# Designing an antibody Fv against RegX3

The target was the bacterial sensory transduction protein RegX3: MRRSWVEGWGLEQMPEKKRRVLECGWICADLDAYEITVKGEPVRVYLREFEILVLLLRNPNRVLRREEIIAAIWGDEGAVEERTIDVHIRRLREHLGGRKGAGAAIVTVRGVGYKLDTRRCGLAPAKASWESR

The starting Fv, with heavy and light chains each numbered sequentially: VH: DVQLQESGPSLVKPSQTLSLTCSVTGDSIALKGWSWIRKFPGNRLEYMGYVLVEDVSLYNPSLKSRISITRDTSKNQYYLDLNSVTTEDTATYYCANFGLSYWGQGTLVTVSA VL: DIVLTQSPATLSVTPGNSVSLSCRASQSVENTLHWYQQKSHESPRLLIKYASTLHSGIPSRFSGSGSGTDFTLSINSVETEDFGMYFCQQDNTFPQTFGGGTKLEIK

Predicted complex (target, then binder):
């Protein structure tokens, strides 16, 4: 597996402070603060969902198999079924703003698992369109 | 079966860095998460943090960026570094797997001048 | 942080009697609450995962119940080997936290 991070993808480089941040477009996970923001706004997630998002952010555009996610997050000791991952992914997508928000960046690969699609991480909002309702 | 064992100093002076090693046998650390926990005098347990795959570590914010958890998969070991210790860091330190079903024996670290 | 409050702090019991230990969370942890036993000079031992699932090798006299904010560990017919500290732990919300413990001691 390639461990290098492309500048501007996966890590935000902070001079002098060495902040540990994983990013994809609008999605930002601060590993030191245990915080997720979308477009700079805090997003509340549960522990397992934070861990899944971090795993996806470390592996952009790579399909993570359900068994890989289970091993990384729960180890091989639990009786954790693969459907448990699907529940957590659904909750994570909802907390990221659902299908119209950053949750769309998490793509289902049927029969295999999930991937973070970097082309879907940073959708710029239409200028002032929500103001004209 | 999986066994974990802590090693490191039992006495550390204030302002120094506490450094501990957890040696794991019976399983590979490469594809799993591994934790550090400590127990203070008075039986209070604190989850300090853990290292996930891809060398991503998550830390309890209570430790104010003083903590580092790293690993060396070629030695099947992972490590705790706690900087700038004070007497309040006196505790028994445990390594454990992510699910907290396997624990090391614990090592008492005293921080004293 | 989620605060886990265990009560009572100390419970004195004669072997053979049954006891219940309480753990209350400051906000819902769903079912992601786990129970550990720690005897003097030993490492913690996992007893119950996910509120009610008995860990492999743990005697069936131990059981757990509850969800959300209120959880109970029950020990049916306490044996002399059961004396020690009992802790609850949640990992629903980061950081993971432990309760303050209940000491089970011989009456």
């Amino acid at each position: 597996m390639r461990r290098s991070w492309v500048e501007g993808w996966g890590l935000e480089q902070m001079p002098e402070k060495k902040r540990r941040v994983l990013e994809c477009g609008w999605i930002c996970a601060d590993l030191d603060a245990y915080e997720i923001t979308v477009k700079g706004e805090p997003v509340r997630v549960y522990l397992r969902e934070f861990e899944i998002l971090v795993l996806l952010l470390r592996n952009p555009n790579r399909v993570l198999r359900r068994e890989e996610i289970i091993a990384a997050i729960w180890g091989d000791e639990g009786a954790v079924e693969e459907r448990t991952i699907d529940v957590h992914i659904r909750r994570l997508r909802e907390h990221l703003g659902g299908r119209k928000g950053a949750g769309a960046a998490i793509v289902t690969v049927r029969g295999v698992g999930y991937k973070l699609d970097t082309r879907r991480c940073g959708l710029a909002p239409a200028k002032a369109s929500w103001e004209s309702r | 079966d999986v066994q974990l064992q802590e090693s490191g100093p039992s006495l550390v002076k204030p302002s120094q860095t506490l450094s501990l090693t957890c040696s794991v046998t019976g399983d590979s650390i490469a594809l799993k998460g591994w934790s550090w926990i400590r127990k203070f005098p008075g039986n209070r347990l604190e989850y300090m943090g853990y290292v996930l795959v891809e060398d991503v570590s998550l830390y309890n914010p209570s430790l104010k960026s003083r903590i580092s958890i790293t690993r060396d998969t070629s030695k099947n070991q992972y490590y705790l570094d706690l900087n700038s210790v004070t007497t309040e860091d006196t505790a028994t330190y445990y390594c454990a797997n992510f699910g907290l079903s396997y624990w090391g024996q614990g090592t008492l670290v005293t921080v004293s001048a | 942080d989620i605060v886990l409050t265990q009560s009572p702090a100390t419970l004195s019991v004669t072997p053979g009697n049954s006891v219940s230990l309480s753990c209350r969370a400051s906000q819902s942890v769903e079912n992601t609450l786990h129970w550990y036993q720690q005897k003097s000079h030993e490492s913690p031992r996992l007893l119950i995962k996910y509120a009610s699932t008995l860990h492999s090798g743990i005697p069936s006299r131990f059981s757990g119940s509850g969800s959300g904010t209120d959880f109970t560990l029950s020990i049916n017919s306490v044996e002399t080997e059961d004396f020690g500290m009992y802790f609850c732990q949640q990992d629903n919300t980061f950081p993971q936290t432990f309760g303050g413990g209940t000491k089970l001691e011989i009456k």

All structures and effects on binding described here were computed, and none was tested by experiment.

## 1. Heavy L58E/S101L, light D91S

In the starting design, which was the first template, heavy L58 lay against target L31 and F50, heavy S101 hydrogen-bonded to target E77, and light D91 formed a salt bridge with target R48. With the template as the baseline, the substitutions sharply lowered predicted affinity and were discarded.

No reliable pose emerged. Putting a charge on a hydrophobic patch and removing two polar contacts could each have been costly, but the effects were inseparable.

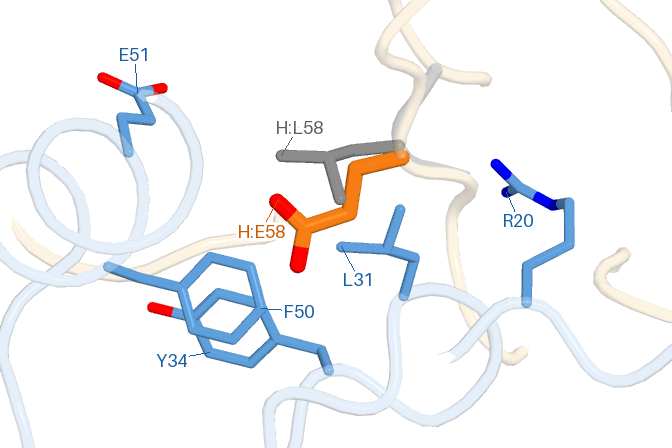
Heavy L58E overlaid on the template's pose near target L31, Y34 and F50, with the old side chain gray, the new one orange and target residues blue. In every panel, a dashed line is a polar contact in that particular model; only those that persist from model to model count as bonds in the text.

## 2. Heavy S57K/Y59G, light T93S

Heavy S57 hydrogen-bonded through backbone to target R20, heavy Y59 rested against that arginine, and light T93 grazed target Y46 and L47. Under these substitutions, the modeled interface became far weaker, so the template was kept.

The variant could not be placed with confidence. Lysine may have repelled target R20, or glycine may have loosened heavy CDR2.

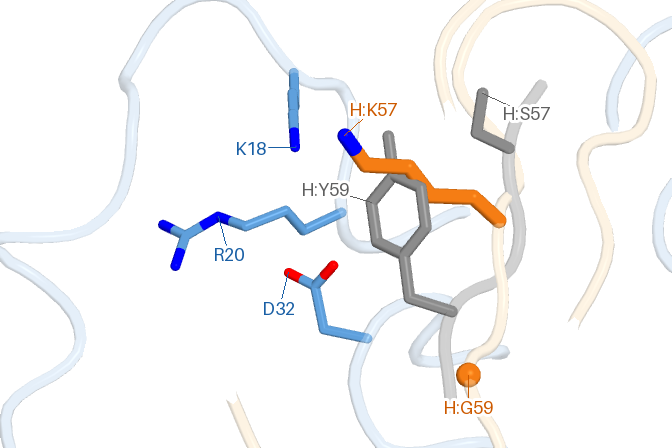
Heavy S57K/Y59G with target K18, R20 and D32.

## 3. Heavy L31G/Y59I

Heavy L31 brushed target A71 and A72, while heavy Y59 leaned on target R20. This variant was expected to bind on par with the template, which stayed in place.

The pose shifted. Heavy G31 made a backbone hydrogen bond with target A72, and heavy L52 and V53 gained contacts with target V54 and L55, respectively. Heavy I59 found no steady partner, and heavy K32 stopped packing against target D76. Gains and losses may have canceled.

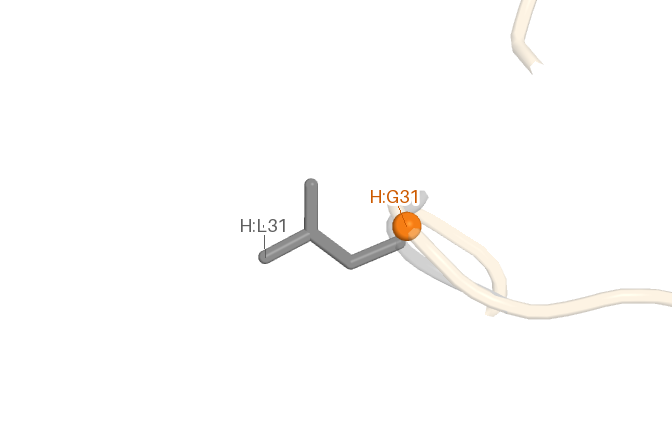
Heavy L31G, with the old binder overlaid on the new pose.

## 4. Heavy N97D, light F94Y

Heavy N97 had marginal contact with target E77, and light F94 sat against target Y34 and L47. The pair seemed to leave predicted affinity intact and was not carried forward.

Light Y94 kept both partners, suggesting room for a hydroxyl. Heavy D97 made no lasting contact, and heavy K32 again lost its packing with target D76.

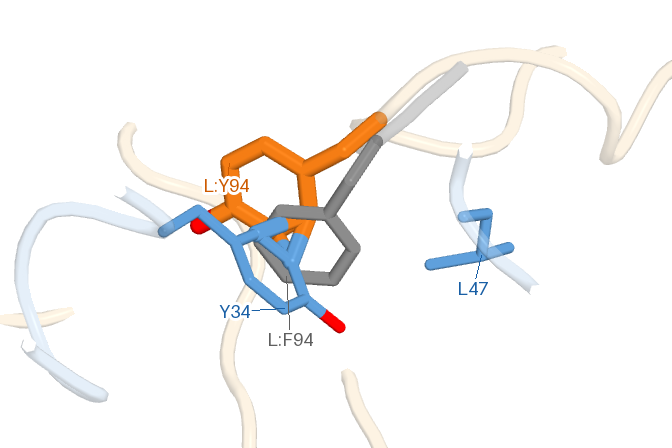
Light F94Y with target Y34 and L47.

## 5. Heavy S57T, light N92H

Heavy S57 held target R20 by a backbone hydrogen bond. Light N92 packed against target Y46 and made a backbone hydrogen bond with target L47. Against the template, the substitutions kept computed affinity near baseline and were set aside.

Both new residues preserved these contacts, probably because backbone bonds tolerate modest side-chain changes. Heavy T57 added another hydrogen bond to target R20, while heavy K32 lost its packing with target D76.

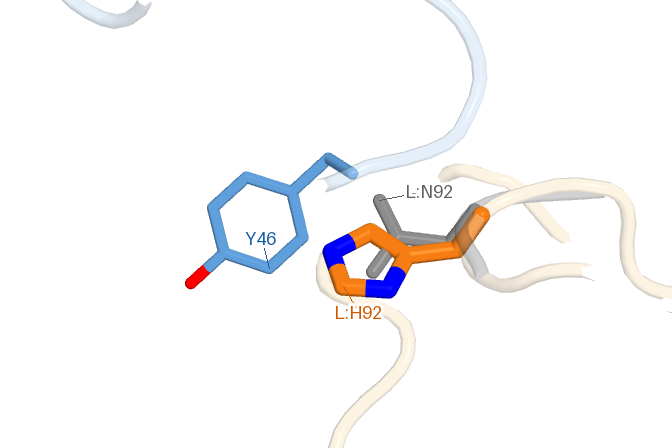
Light N92H with target Y46.

## 6. Heavy G33A/V56I

Heavy G33 just reached target A72, and heavy V56 nestled against target L31, V54 and R58. With this pair, the modeled interface became stronger, and the variant became the template.

Heavy A33 still only grazed target A72, and heavy I56 retained target V54 and R58. The pose shifted, however. Heavy K32 exchanged its salt bridge to target D76 for packing against target G75, heavy E54 hydrogen-bonded to target N59, and heavy N97 to target D76. Acidic heavy D27 also moved away from target D76. This reseating may explain the gain, though neither substitution could be credited alone.

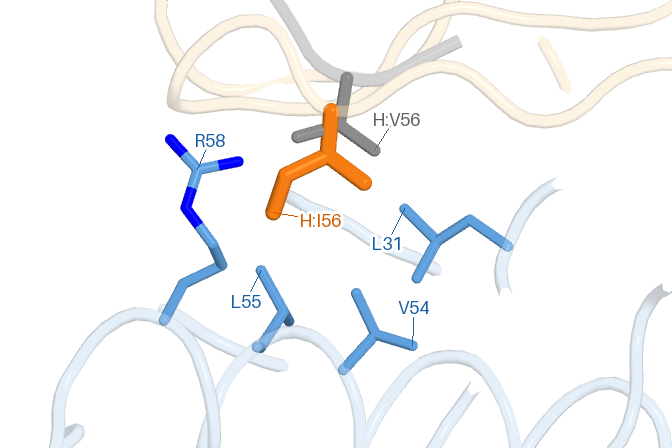
Heavy V56I with target L31, V54, L55 and R58.

## 7. Light K49F

Light K49, a framework residue, formed a salt bridge with target E77. The K49F variant was predicted to bind far more weakly than the template and was dropped.

It yielded no trustworthy pose. Phenylalanine presumably left the target's carboxylate beside a bulky nonpolar ring with no compensating charge.

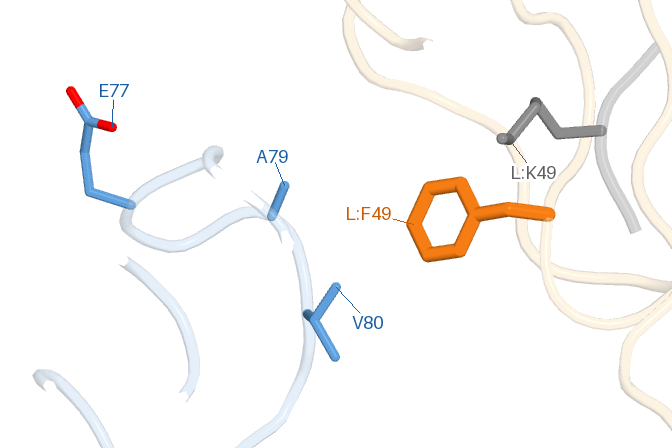
Light K49F with target E77, A79 and V80.

## 8. Heavy K32P/Y50M

Heavy K32 lay along target G75, while heavy Y50 both packed against and hydrogen-bonded to target E51. The substitutions appeared to diminish predicted affinity greatly, and the template stood.

The complex could not be modeled confidently. Proline may have distorted heavy CDR1, and methionine lacked the hydroxyl that suits a glutamate partner. Either could have been responsible.

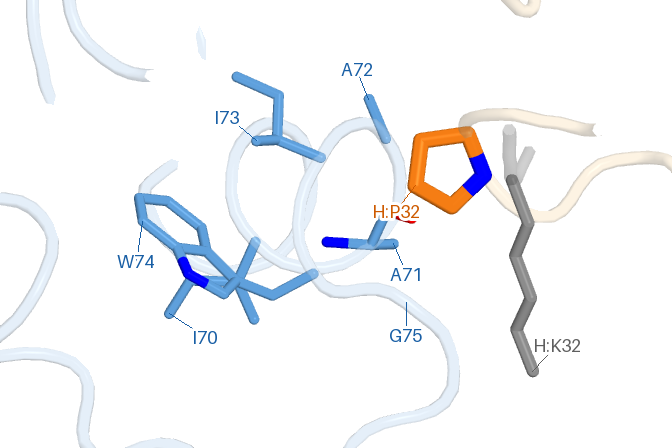
Heavy K32P overlaid on the template's pose near target A71, A72 and G75.

## 9. Heavy A33F

Heavy A33 made slight contact with target A72. Relative to the template, A33F lowered computed affinity steeply and was rejected.

No dependable pose was found. Since glycine and alanine had both been accommodated, the ring was probably too large for this spot.

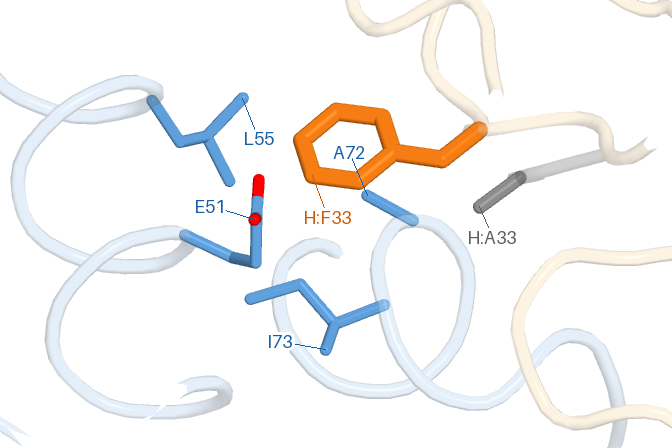
Heavy A33F with target E51, L55, A72 and I73.

## 10. Heavy F98G

Heavy F98, in CDR3, packed against target R48. Under F98G, the interface was predicted to become stronger, and this variant took over as the template.

Heavy G98 only skimmed target R48, I73 and W74, but the pose moved. Heavy A33 gained a backbone hydrogen bond with target A72 and packing against target I73, and heavy K32 reached target A71. Heavy V53 lost target A72, and heavy E54 lost hydrogen bonds to target R58 and N59. Removing the ring apparently let heavy CDR1 settle against the target helix.

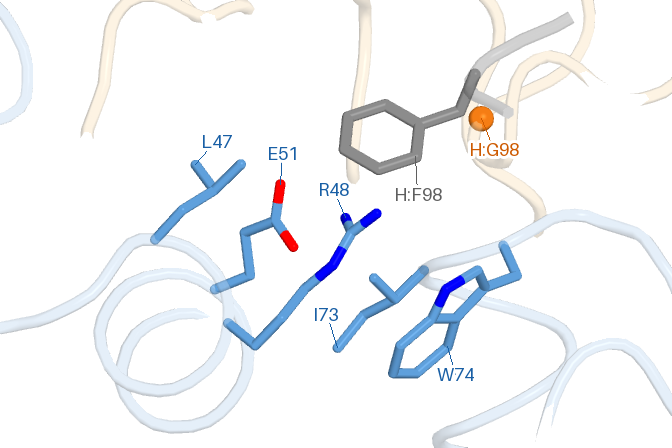
Heavy F98G with target R48, I73 and W74.

## 11. Heavy L31D/G99D, light D91N

Heavy L31 lightly touched target A71 and A72, heavy G99 made a backbone hydrogen bond with target W74, and light D91 paired with target R48. The variant was expected to bind more weakly than the template and was not kept.

Heavy D31 remained peripheral, heavy D99 packed against target W74 without the hydrogen bond, and light N91 contacted target L47 instead of forming the salt bridge. Losing that charge pair was a plausible cause, as was adding an acid near target E77.

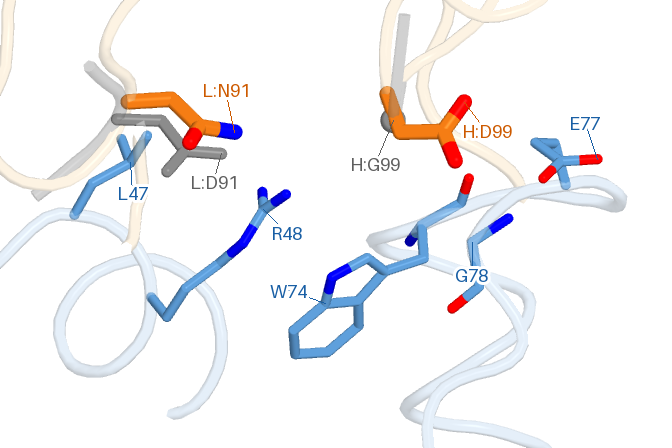
Heavy G99D and light D91N with target L47, R48, W74 and E77.

## 12. Heavy E54Y/G99A, light F94V

Heavy E54 formed a salt bridge with target R58, heavy G99 bonded to the backbone of target W74, and light F94 contacted target Y34 and L47. Together, the substitutions seemed to leave modeled affinity about the same, so the template remained.

In a shifted pose, heavy Y54 lay across target L55, R58 and N59 and hydrogen-bonded to target E68. Light V94 kept both partners, but heavy A99 only brushed target W74. Heavy K32 and A33 lost the contacts gained in variant 10, perhaps offsetting what the tyrosine added.

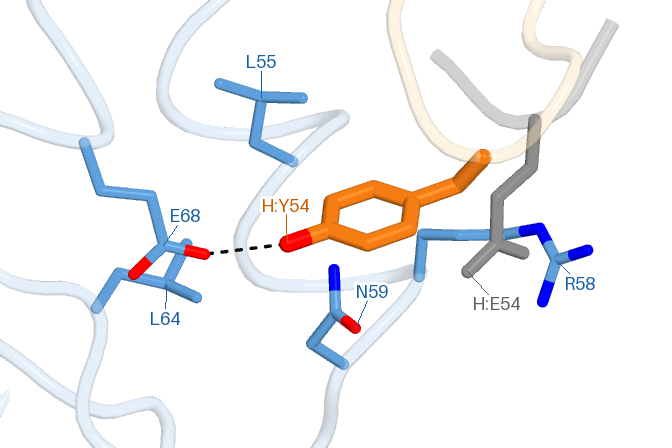
Heavy E54Y with target L55, R58, N59 and E68.

## 13. Light F94V

Light F94, which rested on target Y34 and L47, was now replaced alone. F94V held predicted affinity at the template's baseline and was not adopted.

Valine reached both residues, so this patch apparently did not need an aromatic ring.

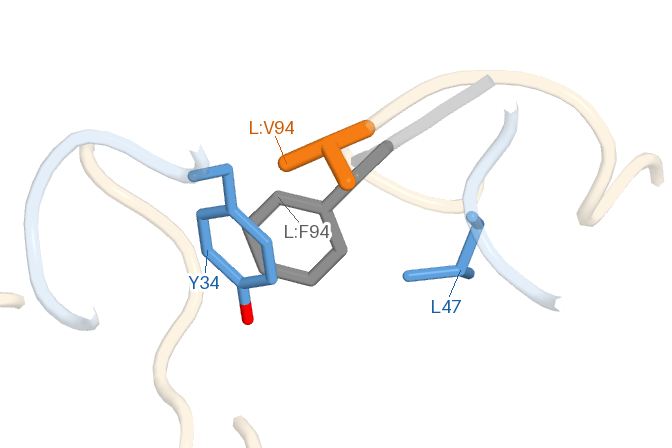
Light F94V with target Y34 and L47.

## 14. Heavy L52M

Heavy L52 fitted against target E51 and V54. With L52M, the computed interface became weaker, and leucine was retained.

Methionine contacted target L55 instead, while heavy V53 lost that partner and light E30 lost a hydrogen bond to target Y46. New contacts from heavy E54 to target R58 and heavy S57 to target R20 evidently did not compensate. Branched leucine probably matched the helix surface better than flexible methionine.

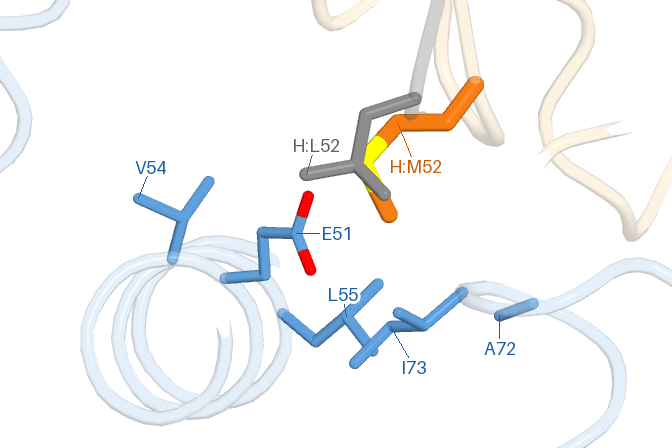
Heavy L52M with target E51, V54 and L55.

## 15. Light N92H/T93D/F94V

In light CDR3, N92 engaged target Y46 and the backbone of target L47, T93 grazed target L47, and F94 packed against target Y34 and L47. The variant was predicted to bind more strongly than the template and replaced it.

Light H92 and V94 preserved the old contacts, while light D93 formed a salt bridge with target R44 and packed against target Y46. Light D91 added packing with target R48, and light E30 lost its hydrogen bond to target Y46. T93D was the likeliest contributor, since the other two substitutions had appeared in neutral variants, but it was never tested alone.

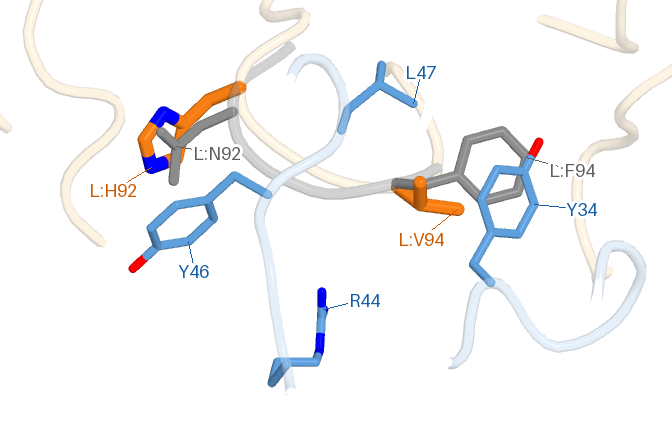
Light N92H/F94V with target Y34, R44, Y46 and L47.

## The final design and what the target favored

The best design carried heavy G33A/V56I/F98G and light N92H/T93D/F94V. It had a confidently modeled interface and was predicted to bind far better than the starting Fv.

Final sequence: VH: DVQLQESGPSLVKPSQTLSLTCSVTGDSIALKAWSWIRKFPGNRLEYMGYVLVEDISLYNPSLKSRISITRDTSKNQYYLDLNSVTTEDTATYYCANGGLSYWGQGTLVTVSA VL: DIVLTQSPATLSVTPGNSVSLSCRASQSVENTLHWYQQKSHESPRLLIKYASTLHSGIPSRFSGSGSGTDFTLSINSVETEDFGMYFCQQDHDVPQTFGGGTKLEIK

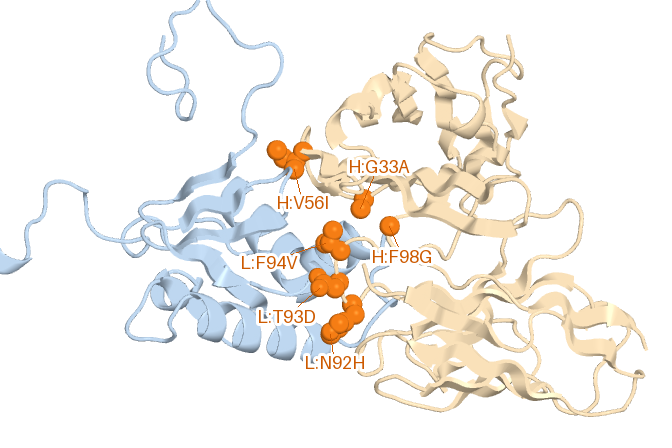
The final complex, with the target pale blue, the binder pale orange and side chains that differ from the start as orange spheres.

The predictions favored complementary charges: acidic light E30, D91 and D93 facing target R91, R48 and R44, and basic light K49, which had paired with target E77. Heavy E54 paired with target R58, although a variant with tyrosine there fared comparably.

They also favored aliphatic side chains at heavy 52, 53, 56 and 58, covering target L31, F50, V54 and L55, with heavy Y50 hydrogen-bonding to target E51. Small residues at heavy 33, 98 and 99 appeared to permit close approach to target A72, I73 and W74. Light 92 accepted asparagine or histidine while keeping its backbone bond to target L47, and light 94 accepted phenylalanine, tyrosine or valine against target Y34 and L47.

The clearest things to avoid, according to the models, were phenylalanine at heavy 33, heavy 98 or light 49, and methionine at heavy 52. Neutralizing light D91, adding charge at heavy 57, 58 or 99, and the substitutions heavy K32P, Y50M and Y59G were also suspect, but appeared only in combinations.